# Interface substitutions in a minibinder against a MOSC domain protein

The target was a bacterial MOSC domain-containing protein, possibly represented here by a single domain. The binding site combined a lysine-rich helical surface with a neighbouring strand and loops carrying several acidic residues.

Target sequence: MTTTIFKINVKPDTPGEVGLPKIPVEKVMISKWGLDGDYNRFRKQKKKNDADMAVMILSIDVLDALNNEGWPVKPGDLGENLTLSNIDYSIIKIGDRINIGEVSLEISLICDPCTNLNNLPYVGKEKSTSFIKTLMKRRGWYARVLKSGKISVGDSATLIQAQ

Starting sequence of the 89-residue minibinder: GLSELDEADLEWLTPEEREQVRQYARELEAFAERAERGEVTPEENQRVMIEYLDRFDELVERGGDPQSFLRLIVETYDIFQEAQRRRRQ

Predicted starting complex, target first:
């Protein structure tokens, strides 16, 4: 099965808002600072201009598992910019590349889903520990952008493993 | 550092349960220091955080609701995440 961009999610830079949830868009330009139109607090941190967290990536399998547990998470709810389908997390490692047309991403860091999810309406105070526990069993990836370009929902992505 | 426990959150607990929660808080502080030094793997962090979340849930089952203890657990997890970012840069 071909790895595919299932959703592209961004959070507009709105004064006073945190970076969650992100909302879907059909297409986006990616540069070394991440997705155009996406709020990223690392772009605000001038002394530590760190491109290694430019793009957050999550497999749709994580969202499916959470939905099967009764958590109605949607793409972007866990902070990911790219929700990918048909990707095997068990073989991904730091340094691997993901090519999407002319765009090239490099896996840089392991990313556990953010614990600042109290803003999601379905979590609430009474369910927060159960949600945190199941999130701690999941992971995503940060990537840096090696080559800029446009991507669209439905694009094929190719995983190239590092040696 | 972690935030301090709020003694008001502990008032309905028995004296033994209060001291147990204070002991958990001291354990979390020591663990967070290890995490800041890069001495904790992702697998160890996950296991330890789930253990403390289970301890929190046990207190809730007994009728408590020590939210400042939950805060310490979440803060410890966030300290680990920040330390991981710093080491990889």
């Amino acid at each position: 099965m071909t790895t595919t961009i299932f959703k592209i999610n961004v959070k507009p830079d709105t004064p006073g808002e945190v970076g969650l949830p992100k909302i879907p868009v059909e297409k986006v330009m990616i540069s070394k600072w991440g997705l155009d139109g996406d709020y990223n607090r690392f772009r605000k941190q001038k002394k530590k201009n760190d491109a290694d967290m430019a793009v957050m990536i999550l497999s749709i399998d994580v969202l499916d598992a959470l939905n099967n547990e009764g958590w109605p998470v949607k793409p972007g709810d866990l902070g990911e910019n790219l929700t990918l389908s048909n990707i095997d997390y068990s073989i991904i490692k730091i340094g691997d590349r993901i090519n999407i047309g002319e765009v090239s991403l490099e896996i840089s860091l392991i990313c556990d889903p953010c614990t600042n999810l109290n803003n999601l309406p379905y979590v609430g105070k009474e369910k927060s520990t159960s949600f945190i526990k199941t999130l701690m069993k999941r992971r995503g990836w940060y990537a840096r952008v090696l080559k800029s370009g446009k991507i669209s929902v439905g694009d094929s992505a190719t995983l190239i493993q590092a040696q | 550092g972690l935030s301090e426990l709020d003694e008001a959150d502990l008032e309905w607990l028995t004296p033994e349960e209060r001291e147990q929660v204070r002991q958990y808080a001291r354990e979390l502080e020591a663990f967070a220091e290890r995490a800041e030094r890069g001495e904790v793997t992702p697998e160890e962090n996950q296991r330890v955080m789930i253990e403390y979340l289970d301890r929190f849930d046990e207190l809730v089952e007994r009728g408590g609701d020590p939210q400042s203890f939950l805060r310490l657990i979440v803060e410890t997890y966030d300290i680990f995440q920040e330390a991981q970012r710093r080491r990889r840069q």

All structures and changes in binding were computed, and none was checked by measurement.

In the starting model, the binder's third helix lay against target residues Thr129, Ile132, Lys133 and Met136. The following loop approached target Lys125, and the fourth helix ran past target Thr115 and Asp112 towards Leu109. Each round applied one or more substitutions to the incumbent, the best design so far, and was judged against it.

## The connecting loop and the fourth helix

The first round tested D65A, at a binder loop aspartate that formed a salt bridge with target Lys125. Predicted target engagement was reduced relative to the incumbent, which was retained. The variant could not be placed reliably on the target, but losing the charge pair plausibly loosened this edge of the starting interface.

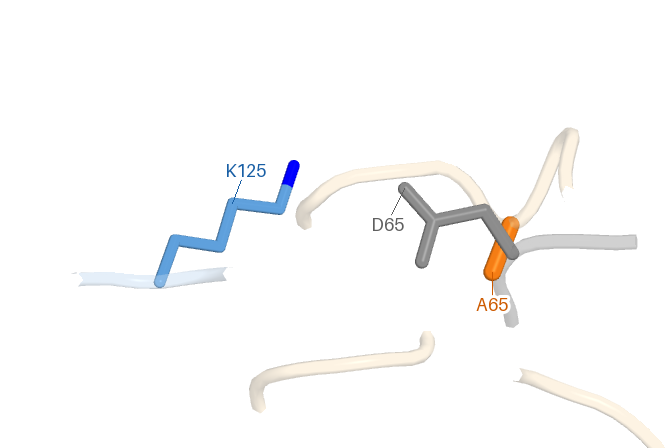
D65A is overlaid on the earlier design's pose beside target Lys125, with the old side chain in gray, the new one in orange and the target residue in blue. The close-ups each come from a single predicted structure, whose polar contacts are dashed; the discussion ignores those that don't recur across predictions.

Round two combined D57H/V74I/Y77A. Binder Asp57 had hydrogen-bonded to target Thr129 and paired with Lys133, while binder Val74 grazed target Thr115 and Ile132. Binder Tyr77 had hydrogen-bonded to target Asp112 and rested against Thr115 and Met136. Given these substitutions, the binder was expected to bind worse, and they were discarded. No dependable pose emerged. Loss of the acid or of the aromatic bulk could have been responsible, although the three changes were not separated.

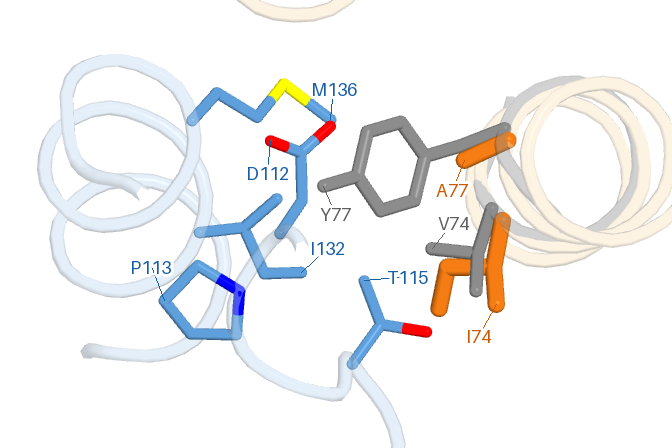
Y77A and V74I are overlaid on the earlier pose, with target Asp112, Pro113, Thr115, Ile132 and Met136.

Round three tested Y77F, removing the hydroxyl through which binder Tyr77 bonded to target Asp112. The prediction was that binding would probably be about the same, and the incumbent stood. Phe77 still lay against target Asp112 and Met136, and binder Arg85 gained a salt bridge with target Asp50. The hydroxyl therefore appeared dispensable, unless the new charge pair masked its loss.

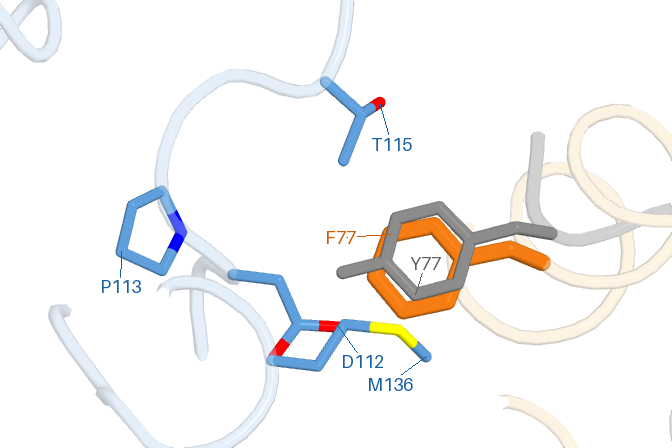
Y77F is shown with target Asp112, Pro113, Thr115 and Met136.

Round four made V74S, placing a small polar side chain where the binder's valine had only brushed target Thr115 and Ile132. Introducing it raised the predicted affinity, and the variant became the incumbent. Ser74 settled against target Thr115, binder Leu70 met target Ser128, and binder Arg85 paired with target Asp50. Meanwhile, binder Asp57 and Tyr77 lost their hydrogen bonds, and binder Leu53 lost contact with target Met136. The smaller residue may have let the helices seat differently, but this mixed exchange offered no single explanation.

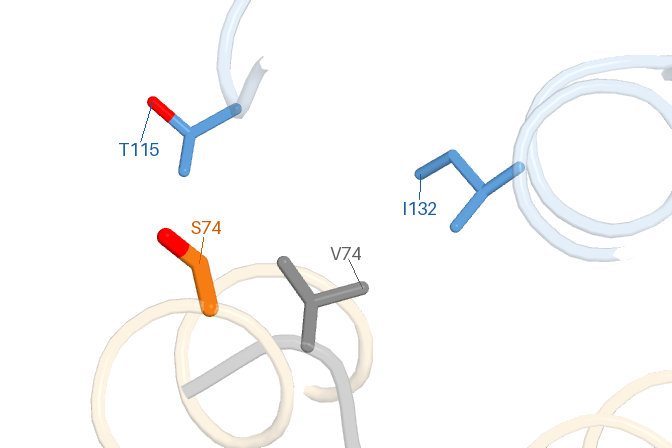
V74S is shown with target Thr115 and Ile132.

Round five returned to the loop with D65M/P66L. Both original binder residues touched target Lys125, the aspartate also through its salt bridge. Applied to the incumbent, the pair was predicted to disfavor binding and was not kept. The bound arrangement was uncertain. Methionine could not complement the lysine's charge, and replacing proline may also have relaxed the loop's shape.

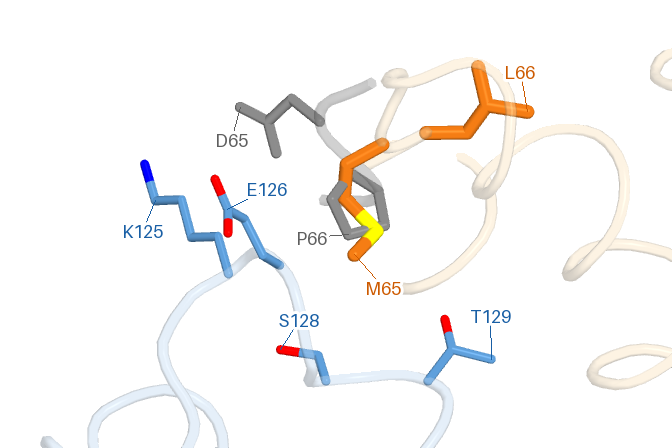
D65M/P66L is shown with target Lys125, Glu126, Ser128 and Thr129.

## Polar contacts at the target strand and acidic loop

Round six examined D54N/Q81E/R85E. Binder Asp54 had paired with target Lys133, binder Gln81 had hydrogen-bonded to the backbone of target Ile110, and binder Arg85 had paired with target Asp50. Computed engagement fell far below that of the incumbent, and the set was rejected. There was no trustworthy pose to inspect. The substitutions probably removed both salt bridges while bringing negative charge towards an already acidic part of the target.

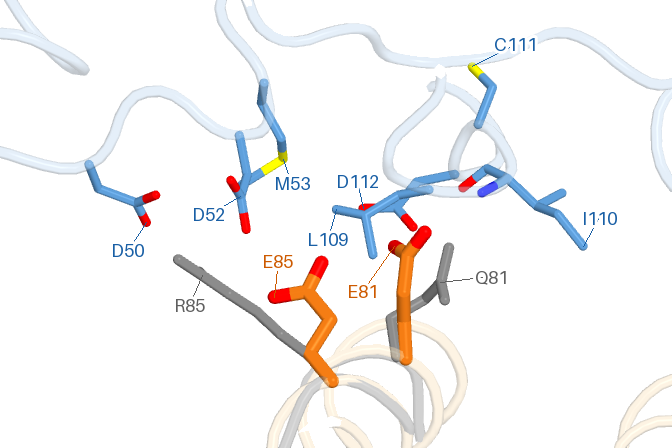
Q81E and R85E are overlaid on the earlier pose, near target Asp50, Asp52, Ile110 and Asp112.

Round seven made Q81H alone, at the binder glutamine that bonded to the backbone of target Ile110. With histidine there, the binder was expected to bind worse, so glutamine stayed. The variant's placement was unresolved, but a rigid imidazole may have been unable to reproduce the reach and hydrogen-bond geometry of the flexible amide.

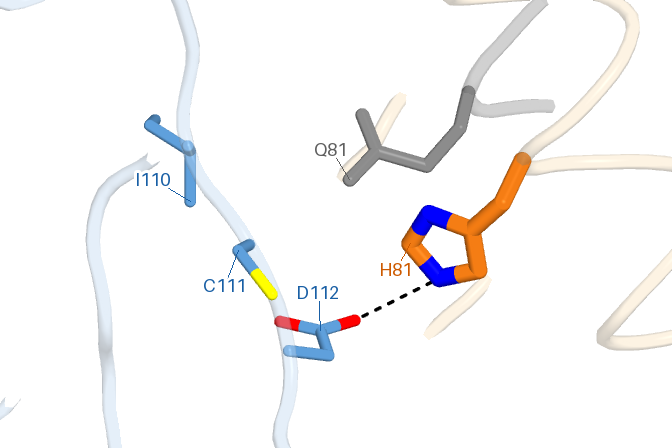
Q81H is shown with target Ile110, Cys111 and Asp112.

## Side chains along the two contact helices

Round eight paired L70A/D78Q on the fourth helix. Binder Leu70 had rested on target Ser128, whereas binder Asp78 had no persistent partner. Modelling indicated that binding would probably be compromised, and the incumbent was retained. Ala70 only skimmed target Ser128 and Thr129, and Gln78 scarcely reached target Leu117. The binder also shifted, losing the packing of its Asp57 against target Thr129 and the bridge from its Asp65 to target Lys125. Leucine may have propped the helix in position, though a contribution from D78Q could not be excluded.

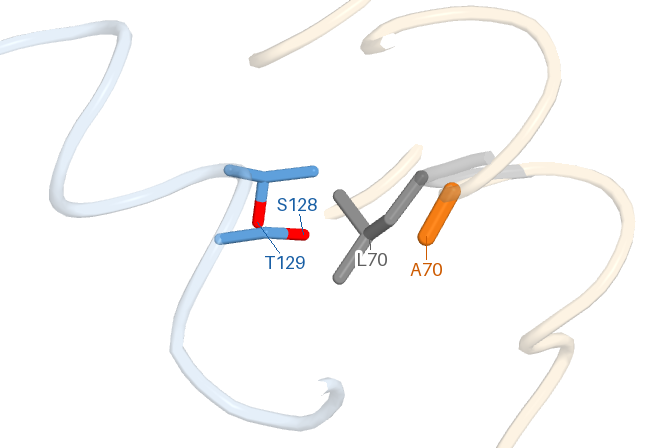
L70A is shown beside target Ser128 and Thr129, with the old binder overlaid on the new pose.

Round nine tested L70Y at the same contact with target Ser128. Introducing tyrosine sharply lowered the predicted affinity, and leucine was kept. No reliable complex was obtained, possibly because the ring was too large for the space beside the target helix. Together with the preceding round, this suggested a preference for a medium-sized aliphatic side chain.

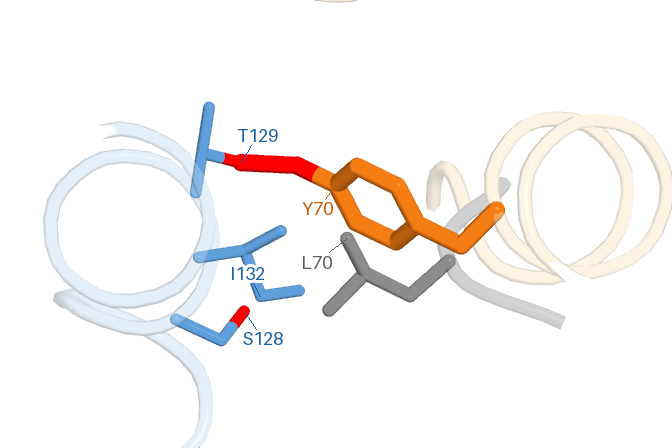
L70Y is shown with target Ser128, Thr129 and Ile132.

Round ten applied D57S/Y77A. In the incumbent, binder Asp57 touched target Thr129 and paired with Lys133, while binder Tyr77 lay against target Asp112. The combination was computed to disfavor binding and was dropped. Its contacts could not be assigned with confidence. As in round two, a charge and a large packing surface were removed together, so either loss might have mattered.

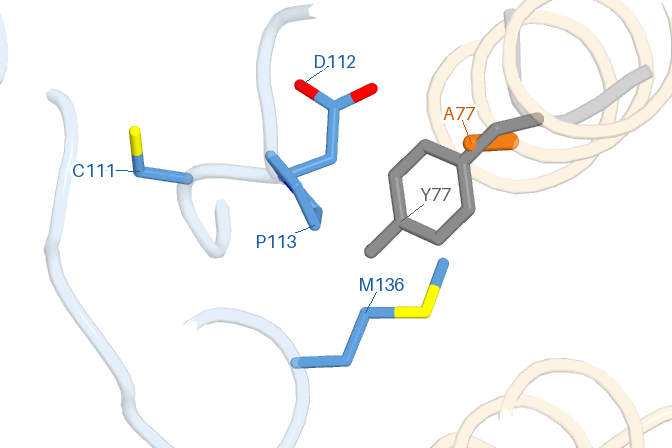
Y77A is shown with target Cys111, Asp112, Pro113 and Met136.

Round eleven combined P66V/Q81H/R85E, at binder residues that respectively contacted target Lys125, the Ile110 backbone and Asp50. The predicted effect on engagement was a large reduction, leaving the incumbent in place. The variant had no well-defined pose. Because Q81H alone had been less damaging, the other substitutions probably added to the penalty. Charge reversal at position 85, shared with round six, was a likely contributor but was never isolated.

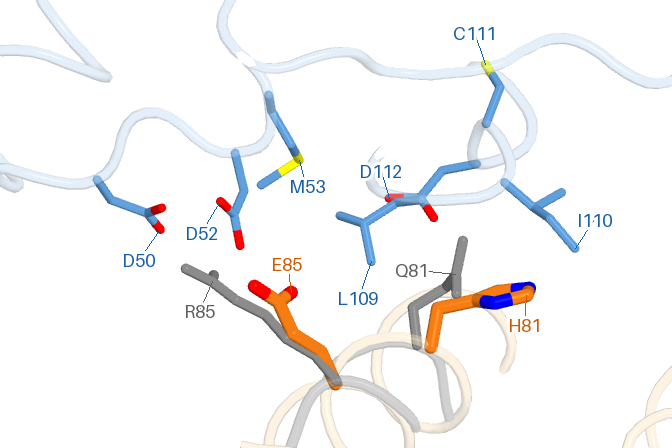
Q81H and R85E are overlaid on the earlier pose, near target Asp50, Asp52, Leu109 and Ile110.

## The surface around target Thr129, Lys133 and Met136

Round twelve tested D57E/Y77M. It lengthened the binder acid that contacted target Thr129 and Lys133, and replaced the ring lying on target Asp112 with a flexible thioether. Given both, the binder was expected to bind better, and this variant became the incumbent. Glu57 preserved the aspartate's contacts and added a hydrogen bond to target Ser130. Met77 lay against target Met136, and binder Ile50 gained contact with target Lys133. The acid's longer reach and the nonpolar pairing of the methionines were both plausible sources of the gain.

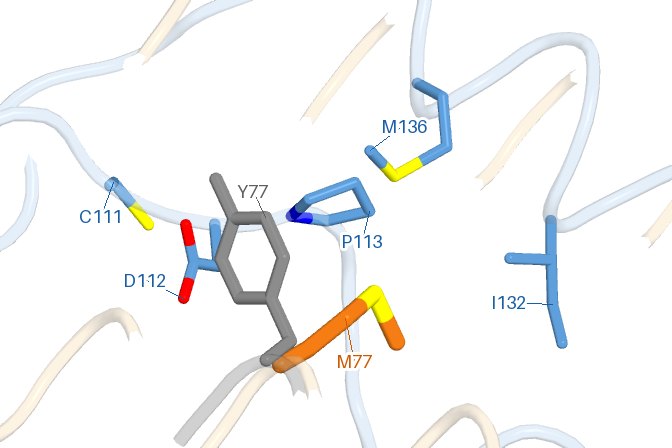
Y77M is shown with target Cys111, Asp112, Pro113, Ile132 and Met136.

Round thirteen made E57N, exchanging the binder glutamate that engaged target Thr129, Ser130 and Lys133 for a shorter, neutral amide. The calculation suggested that binding would be impaired, and glutamate was retained. Asn57 hydrogen-bonded to target Thr129 but lost both the Ser130 bond and the Lys133 salt bridge. New packing between binder Asp54 and that lysine apparently did not compensate.

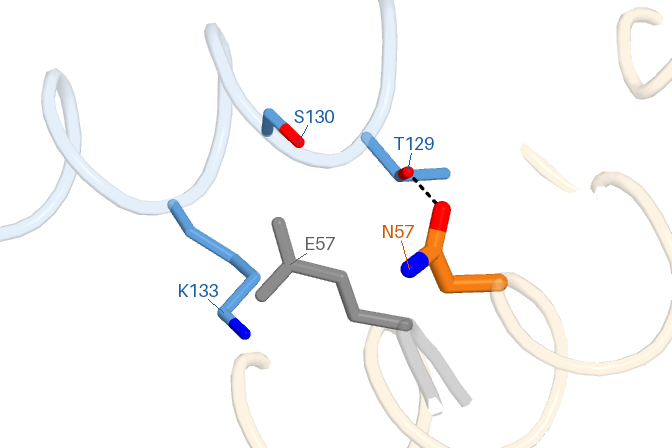
E57N is shown with target Thr129, Ser130 and Lys133.

Round fourteen introduced F56N/R71Y/S74V. Binder Phe56 made only glancing contact with target Thr129, binder Arg71 had no stable target partner, and binder Ser74 by now merely brushed target Thr115. The substitutions greatly raised the predicted affinity, and all were carried forward. Asn56 hydrogen-bonded to target Thr129, Tyr71 made no steady contact, and the restored Val74 grazed target Pro113, Thr115 and Ile132. Binder Gln46, Ile50 and Leu70 gained contacts with target Arg139, Lys137 and Thr115, respectively. Binder Asp65 lost its bridge to target Lys125, binder Gln67 its bond to target Asn118, and binder Arg85 its packing against target Leu109.

An amide plausibly suited the threonine hydroxyl better than a phenyl ring had, but no single substitution could be credited. The return of valine suggested that serine's earlier advantage either depended on its surroundings or was outweighed here.

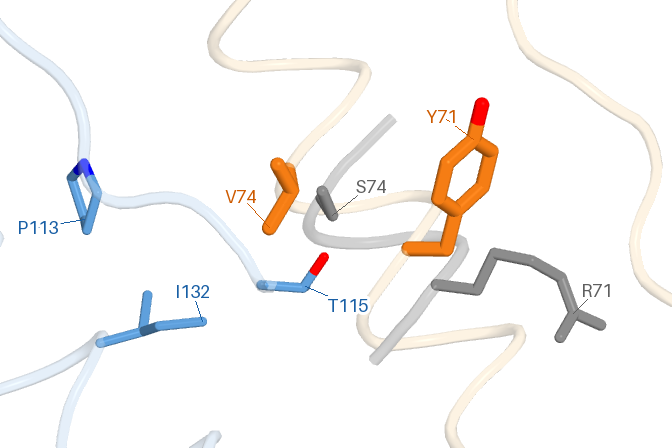
S74V and R71Y are shown with target Pro113, Thr115 and Ile132.

Round fifteen tested E57M, at the binder glutamate that lay against target Thr129, bonded to Ser130 and paired with Lys133. Applied to the incumbent, it was predicted to disfavor binding strongly and was rejected. No convincing pose was found. Methionine offered similar length without the carboxylate, which implied that reach alone was insufficient.

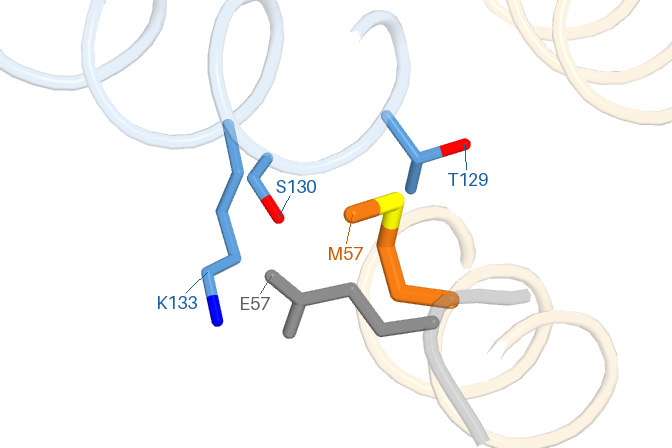
E57M is overlaid on the earlier pose, with target Thr129, Ser130 and Lys133.

## The interface as a whole

The best design came from round fourteen and was predicted to bind far better than the start. Its net substitutions were F56N/D57E/R71Y/Y77M, and its interface was modelled with confidence.

Final sequence: GLSELDEADLEWLTPEEREQVRQYARELEAFAERAERGEVTPEENQRVMIEYLDRNEELVERGGDPQSFLYLIVETMDIFQEAQRRRRQ

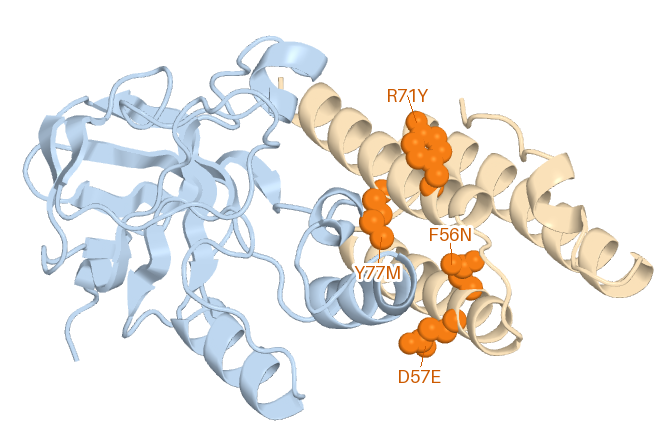
The final complex is shown with the target in pale blue, the binder in pale orange and the side chains that differ from the start as orange spheres.

On the binder's third helix, the predictions favored acids facing target Lys133, namely Asp54 and especially Glu57, which also reached target Ser130. Beside them, an amide at position 56 bonded to target Thr129. Nonpolar binder residues Met49, Ile50, Leu53 and Met77 covered the surface around target Ile132 and Met136, although their individual contributions were not established.

On the fourth helix, the predictions favored leucine at 70, a small residue at 74, glutamine at 81 for the backbone of target Ile110, and arginine at 85 for target Asp50 and Asp52. Binder Asp78 and Glu82 also paired with target Lys47 in the final model.

The predictions argued against neutral residues at 57, tyrosine at 70 and histidine at 81. Alanine at 70 or 77 and glutamate at 81 or 85 also fared poorly, though only in combinations. Asp65 was worth preserving in the earlier designs, but the best design lacked its salt bridge, suggesting that the value of this peripheral contact depended on the rest of the interface.